Substitutions in a minibinder against a Flavobacterium N-acetyltransferase

The target was an N-acetyltransferase from Flavobacterium.

Target sequence: MIAFPNKFVSLETERLLLKEISMQDLDFLFEIRNNEDNNRYIGRKKSSLEQVQQFITDRIEDFKAKRGIVWMIYDKESQQNIGSVCYWNFNSEAISAEIGYELASEFQGKGFMQEALSKVIDFGFNELNLQTIEAFTDEKNTASIKALEKFHFIQNTAFESDEVESLIMFTLTSTQL

Starting binder sequence: QKLTKEQKKLYFRPIADYLIIYLDENGIQVDNVDVDEVREKFKEYTGIDIDEENFKKLWKYAKLRYQMTQFGAQ

Backbone model:
Amino acid sequence: MIAFPNKFVSLETERLLLKEISMQDLDFLFEIRNNEDNNRYIGRKKSSLEQVQQFITDRIEDFKAKRGIVWMIYDKESQQNIGSVCYWNFNSEAISAEIGYELASEFQGKGFMQEALSKVIDFGFNELNLQTIEAFTDEKNTASIKALEKFHFIQNTAFESDEVESLIMFTLTSTQL
Amino acid sequence: QKLTKEQKKLYFRPIADYLIIYLDENGIQVDNVDVDEVREKFKEYTGIDIDEENFKKLWKYAKLRYQMTQFGAQ
Repeated sequence: MIAFPNKFVSLETERLLLKEISMQDLDFLFEIRNNEDNNRYIGRKKSSLEQVQQFITDRIEDFKAKRGIVWMIYDKESQQNIGSVCYWNFNSEAISAEIGYELASEFQGKGFMQEALSKVIDFGFNELNLQTIEAFTDEKNTASIKALEKFHFIQNTAFESDEVESLIMFTLTSTQL
Repeated sequence: QKLTKEQKKLYFRPIADYLIIYLDENGIQVDNVDVDEVREKFKEYTGIDIDEENFKKLWKYAKLRYQMTQFGAQ
């Protein structure tokens, strides 16, 4: 049984604070969702400020409805937003969830995403009681694939990847740890 | 009956485009969509008649791609 919390659980790492999404994240999310590098592999079109406001509202409601958990990633030293990581698409029958993550392009390649993912994956297995964590990425996104492989995610080749879709699926099960 | 590669190409984009239209018109989140209802509305809107099994598969992919735009899975 998935142990979805009633109260939001903030997380902390050596360099990072993982905090609940709120309207104070509006300007950062507007910037990242309008950045070509961050949109390249997910097919996301540029967003208006109003669309980002709605996105934040929806994500707050998702937590209340036990549909999703979104952490905004802050560097402790500067208190600057650098990205996000989330669980969504919870499946109570499979005891699984999908992990999503994004890092502003200027903060990539510095180990920040590995640090955040390590903490969130641990939370998923040990606090949410997940049996499986799923991730989807574009087959051309080698950086994302390398990140997943570092955490020992295994590509699920039974997932149909149409040449038109270019999506591939990775899974990590609790018994692999 | 499995769709050919060409049929998947032909059908996927209209479904993905209609998903956005359907969500906007109904003011609902994608997780609350009744897939049987949206299949009927899709046929009515586009004139494209796709069987239930194949529509559900393509809808699953369209939903996944849409949700990636929302959750930033990179």

All structures and binding effects described here were predicted by computation, and none was measured.

In round 1, predicted affinity following the binder substitutions F71Q and A73M turned out lower. Binder F71, in helix 3, had rested against target R59, C86 and W88, while A73 in the tail only grazed the target. The variant could not be placed reliably. Loss of the hydrophobic ring or crowding by methionine may have been responsible, and the starting design remained the running best.

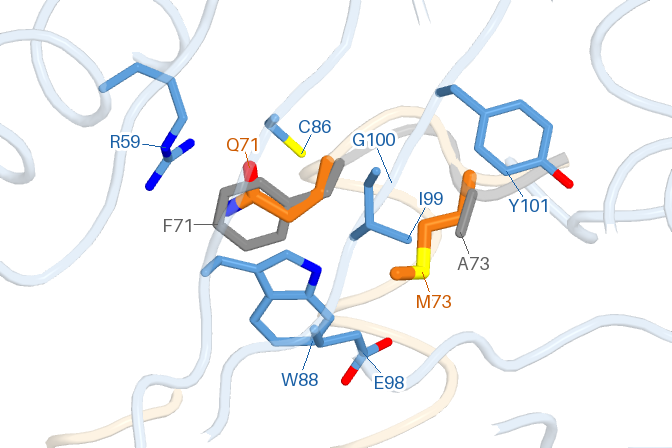
F71Q and A73M, with old side chains in gray, new ones in orange, and target residues including R59, C86, W88 and Y101 in blue. These views use one predicted model apiece and draw its polar contacts as dashes; some don't hold up in repeat predictions, and the text doesn't count them.

In round 2, the Q29H and L64Y variant gave a large gain in predicted affinity. In a binder loop, Q29 had scarcely reached the target, whereas H29 lay against target D58 and E61 and hydrogen-bonded to D62 and R67. In helix 3, L64 had contacted target F136 and L167; Y64 instead met W88 and E98, hydrogen-bonding to the latter. Binder D24 also gained a hydrogen bond to target Q51, and binder D31 a salt bridge to target R67. Both new rings combine a packing surface with polar groups, which probably suited these partly charged patches. Both were carried forward.

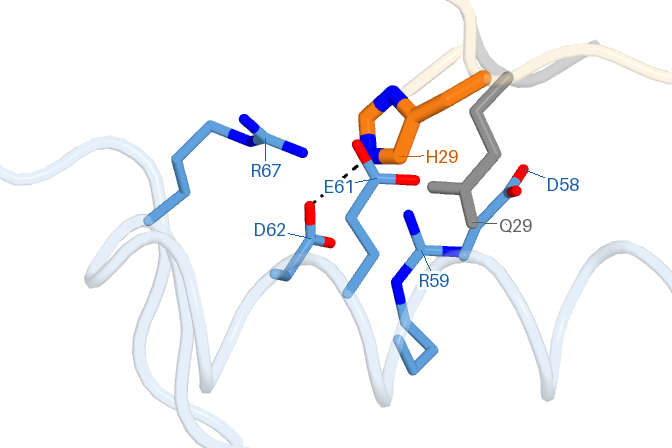
Q29H beside target D58, R59, E61, D62 and R67, with the old binder laid onto the new pose.

Once R13K and D24E were introduced in round 3, the binder was predicted to be neither tighter nor weaker. Both lay in helix 1. Position 13 had no lasting contact with either side chain, and E24 preserved the hydrogen bond to target Q51, though not the packing. These charge-conserving substitutions were not kept.

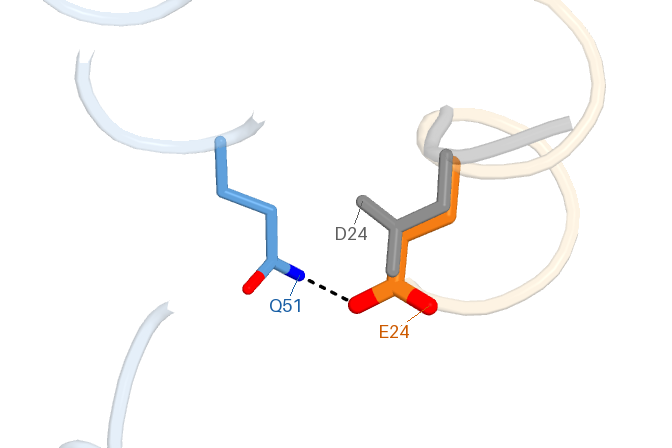
D24E beside target Q51.

What H29M and R65Y did to predicted binding in round 4, relative to the running best, was essentially nothing. M29 gave up the histidine's contacts, and binder D31 lost its salt bridge to target R67. In helix 3, position 65 shifted from target L167 to V164, while binder K5 and K8 gained contact with target D162, K8 through a salt bridge. Gains may have offset losses, and neither substitution was retained.

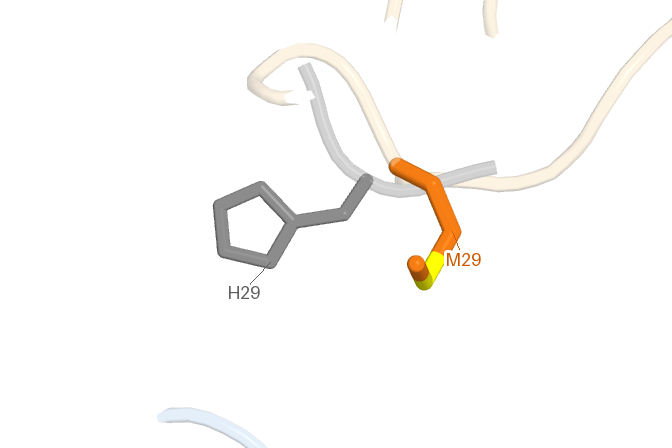
H29M, with the old binder laid onto the new pose and no target residue near enough to draw.

With H29Q and R65K swapped in for round 5, the binder ended up much weaker in the prediction. Q29 touched target D58 and hydrogen-bonded to R59 instead of D62 and R67. K65 lost the arginine's packing against target L167 and only brushed V164, and the bond from binder D24 to target Q51 disappeared. Here little seemed to compensate for the losses, and the pair was dropped.

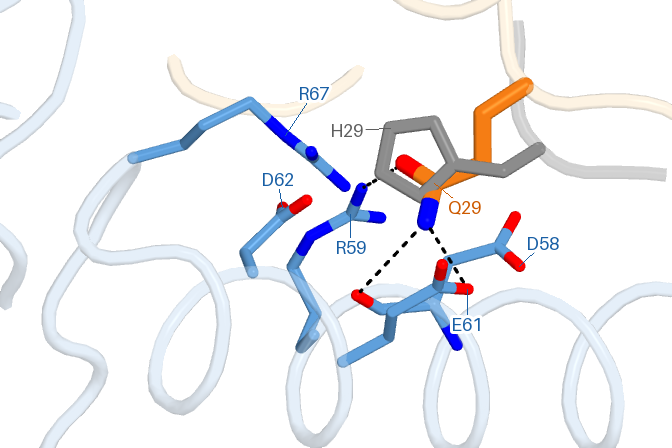
H29Q among target D58, R59, E61, D62 and R67.

In round 6, the Q74E variant's modelled engagement with the target faded. The binder's terminal Q74 had lain against target I42 and hydrogen-bonded to E102 and the backbones of N38 and Y101. E74 made only glancing contacts, and binder A73 lost its backbone bond to target T137. Glutamate lacks the amide's hydrogen-bond donor and may have been repelled by target E102. Glutamine stayed.

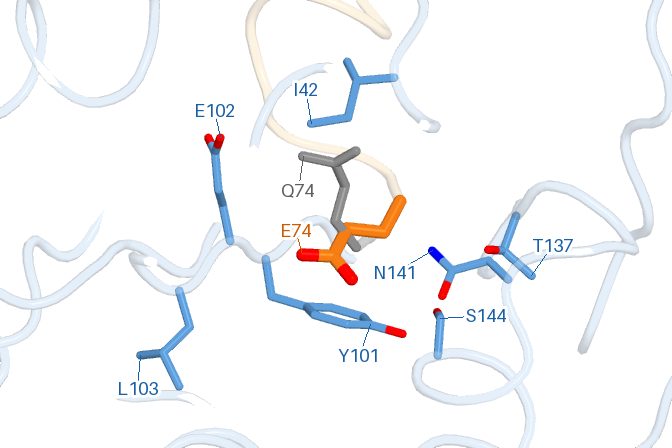
Q74E near target I42, Y101, E102, T137 and N141.

In round 7, computed affinity following H29R and Y64L turned out far lower. R29 formed a salt bridge with target D62 but brought its positive charge close to target R59 and R67, and binder D31 lost its pairing with R67. L64 returned to target F136 and L167, abandoning W88 and E98. Charge repulsion and loss of the tyrosine could both have contributed, and the variant was discarded.

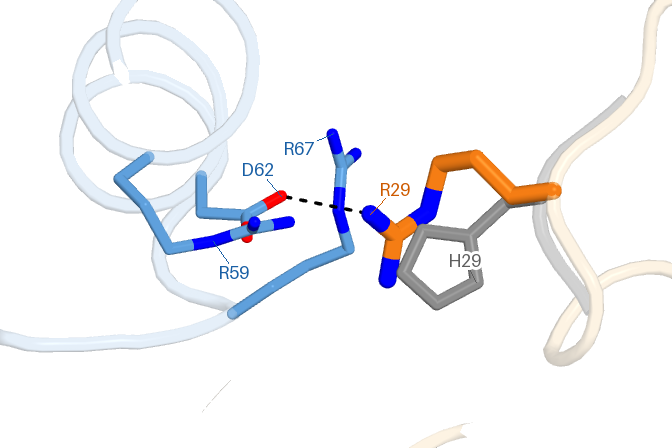
H29R near target R59, D62 and R67, with the old binder laid onto the new pose.

In round 8, the I28R and H29F variant showed a large loss of predicted affinity. Where the loop's I28 had hardly touched, R28 lay along target Q54 and formed a salt bridge with D58. F29 contacted target E61 and R67, but its ring could not replace the histidine's hydrogen bonds. Binder D24 also lost its bond to target Q51, and binder D31 its packing against target R67. The new contacts apparently did not cover these losses, and the pair was set aside.

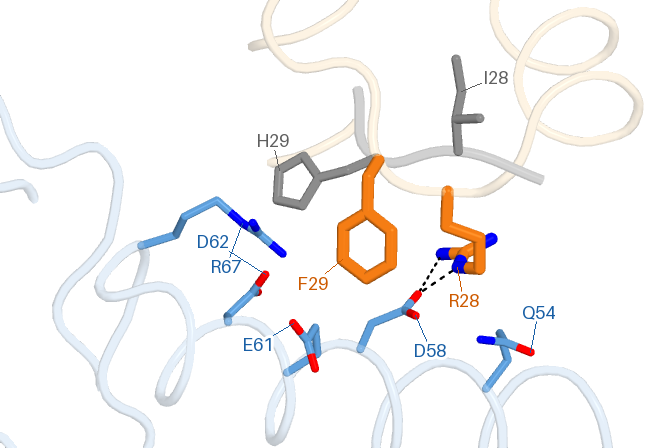
I28R and H29F with target Q54, D58, E61, D62 and R67, the old binder laid onto the new pose.

Once H29K and A73W were introduced in round 9, the binder was predicted to become much weaker. Binder A73 had fitted against target Y101, its backbone bonded to T137. No dependable bound structure emerged, so crowding by tryptophan and repulsion between lysine and the target's arginines remained conjectures. The running best stood.

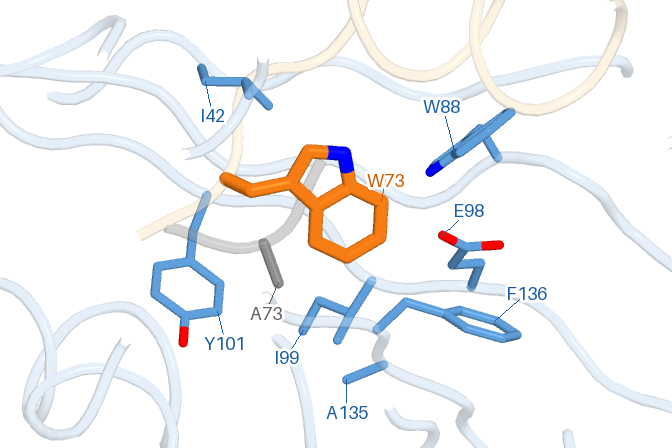
A73W among target residues including I42, W88, Y101 and F136.

In round 10, N32A did essentially nothing to predicted binding. It removed a hydrogen bond from the binder loop to target E61 and supplied no replacement, suggesting that the bond was worth little, as is common where water competes. Asparagine was retained.

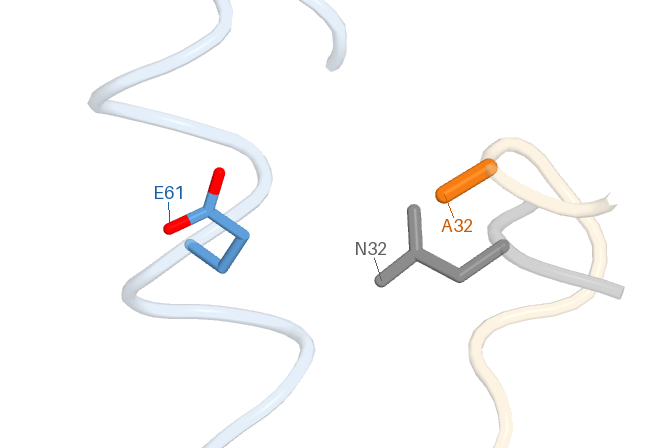
N32A beside target E61.

Swapping in H29M and F71L in round 11 left a far weaker predicted binder. The substitutions altered both the loop's contact with target D58, E61, D62 and R67 and helix 3's contact with target R59, C86 and W88. The variant's placement was too uncertain to show which mattered, and it was not pursued.

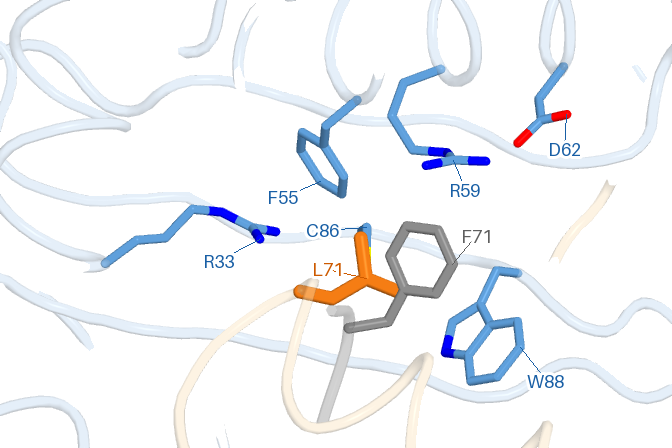
F71L among target R33, F55, R59, D62, C86 and W88.

In round 12, the Q74F variant's predicted engagement remained steady. F74 exchanged the glutamine's polar network for a largely hydrophobic site that included target I99, Y101, M113, L117 and L148, with its backbone bonded to F136 and T137. Binder A73 lost its contacts with target Y101 and T137. The tail seemed to have two comparable ways of settling, and the substitution was not adopted.

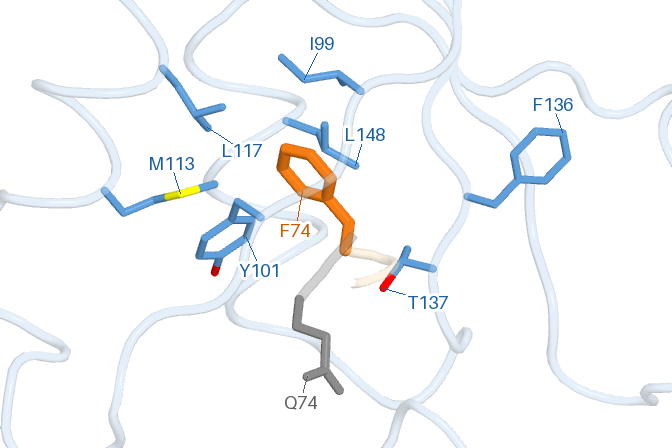
Q74F among target I99, Y101, M113, L117, F136, T137 and L148.

In round 13, predicted affinity following D31N turned out about unchanged. The neutral loop residue still lay against target R67. It lost the salt bridge there but also relieved a like-charge approach to target D62, and these effects may have cancelled. Aspartate stayed.

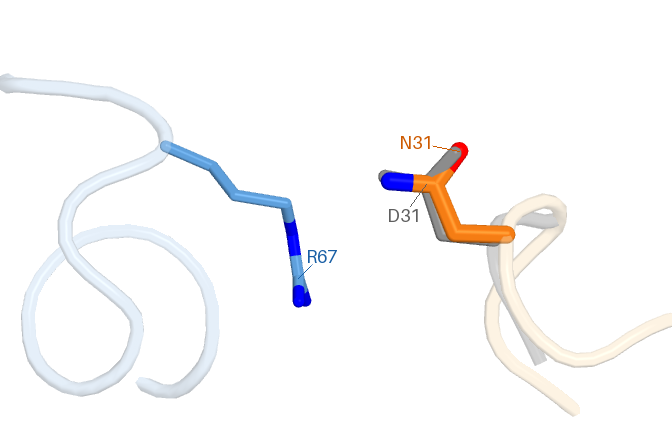
D31N beside target R67.

In round 14, the M68W variant brought a gain in predicted affinity. In helix 3, M68 had contacted target W88 and F136. W68 kept both, extended to target I42, T137 and L167, and hydrogen-bonded to the backbone of F136. The indole probably filled the site more fully while satisfying its own donor. Nearby, binder T69 reached target I42 and binder F71 reached target F55, while binder Q74 traded a bond to target N38 for one to N141. W68 joined the running best.

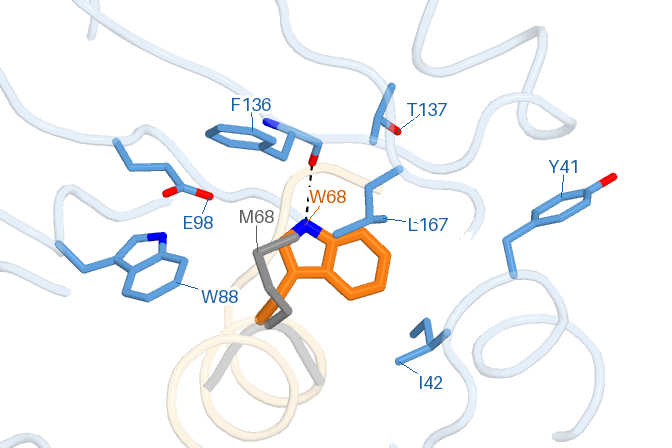
M68W among target residues including I42, W88, F136, T137 and L167.

Once Q67S and T69D were introduced in round 15, the modelled binder became much weaker. In helix 3, Q67 had leaned on target W88, and T69 on target I42 and R44, with a backbone bond to R44. The variant had no reliable bound arrangement. Serine may have been too short, or aspartate ill suited beside an isoleucine despite the nearby arginine. Neither was kept.

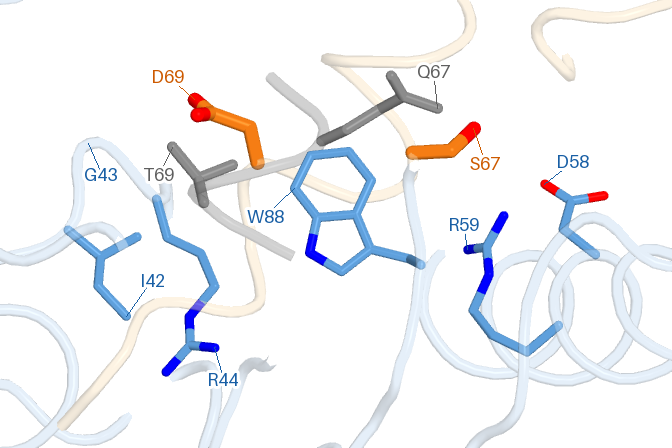
Q67S and T69D with target I42, G43, R44, D58, R59 and W88.

In round 16, Q67D alone reduced predicted binding relative to the running best. D67 still touched target W88, so the contacts did not explain the decline, although partly burying a carboxylate against an aromatic ring could be costly. Glutamine was retained.

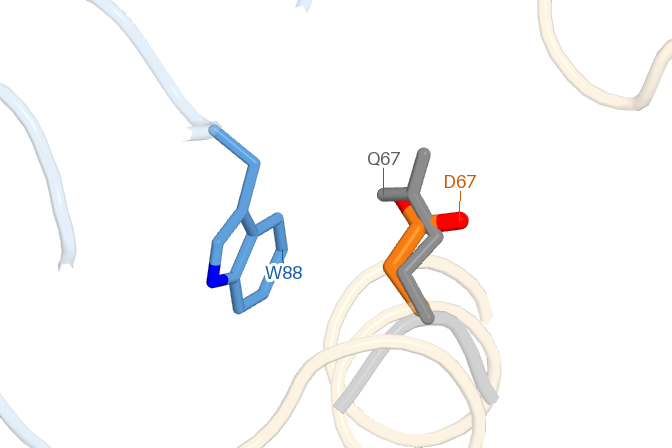
Q67D beside target W88.

With F71L and Q74N swapped in for round 17, the design ended up a stronger predicted binder. L71 preserved the packing against target F55, R59, C86 and W88 and added a backbone hydrogen bond to W88. The shorter amide N74 kept its contacts with target I42 and Y101 and hydrogen-bonded to E102, N141 and the backbone of N38. These bonds may have outweighed binder T69's lost packing against target I42 and lost bond to R44. Since F71L had fared badly alongside H29M, before W68 was present, leucine could not be credited alone. Both substitutions were carried forward.

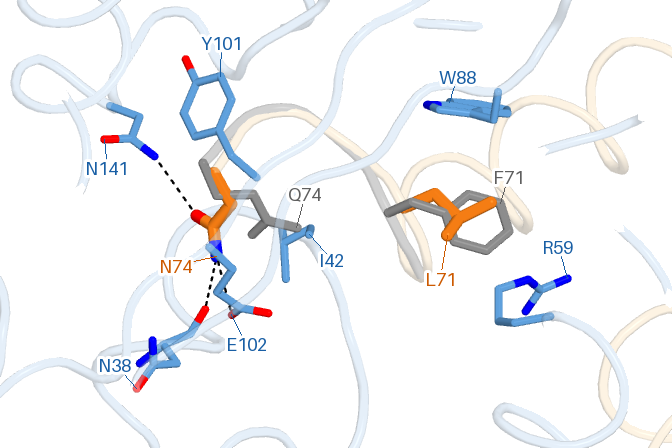
F71L and Q74N with target N38, I42, R59, W88, Y101, E102 and N141.

In round 18, the D24E variant's computed engagement remained steady. As in round 3, the longer acid kept the hydrogen bond to target Q51 without the packing, suggesting tolerance for either length. Aspartate stayed.

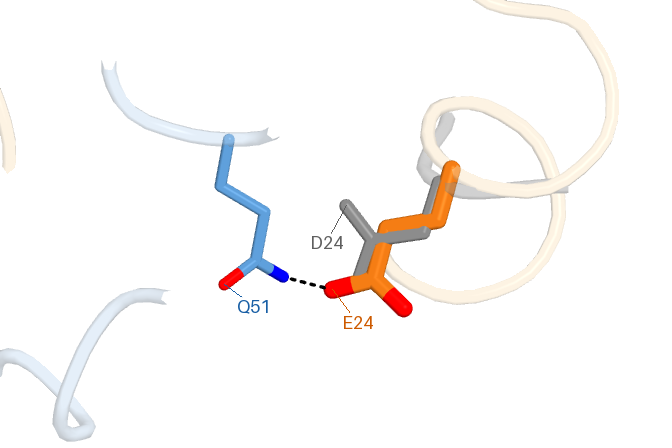
D24E next to target Q51.

The best design overall came from round 17 and carried Q29H, L64Y, M68W, F71L and Q74N. It was predicted to bind far better than the start, with a confidently modelled interface.

Final binder sequence: QKLTKEQKKLYFRPIADYLIIYLDENGIHVDNVDVDEVREKFKEYTGIDIDEENFKKLWKYAKYRYQWTQLGAN

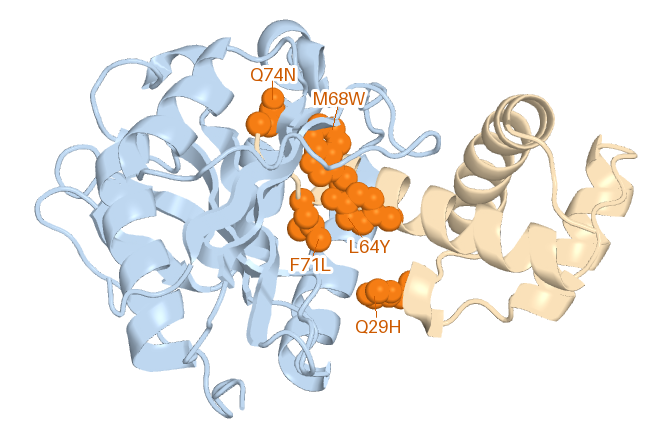
The final complex, with the target in pale blue, the binder in pale orange and side chains that differ from the start as orange spheres.

The predictions favored a binder whose helix 3 and tail combined packing with hydrogen bonds around target W88, F136 and Y101. That meant tyrosine at binder position 64 reaching target E98, tryptophan at 68, glutamine rather than aspartate at 67, and a hydrophobic side chain at 71, with leucine favored in the company of W68 and N74. Position 74 suited a neutral amide, though phenylalanine matched glutamine. In the loop, histidine at 29 complemented the mixed charges of target D58, E61, D62 and R67, but it was never varied alone, and methionine paired with R65Y did as well. Positions 13, 24, 31 and 32 tolerated the modest changes tried. The predictions disfavored acids at 67 and 74 and, on the evidence of paired substitutions only, an acid at 69, glutamine at 71, bulk at 73 and positive charge at 29.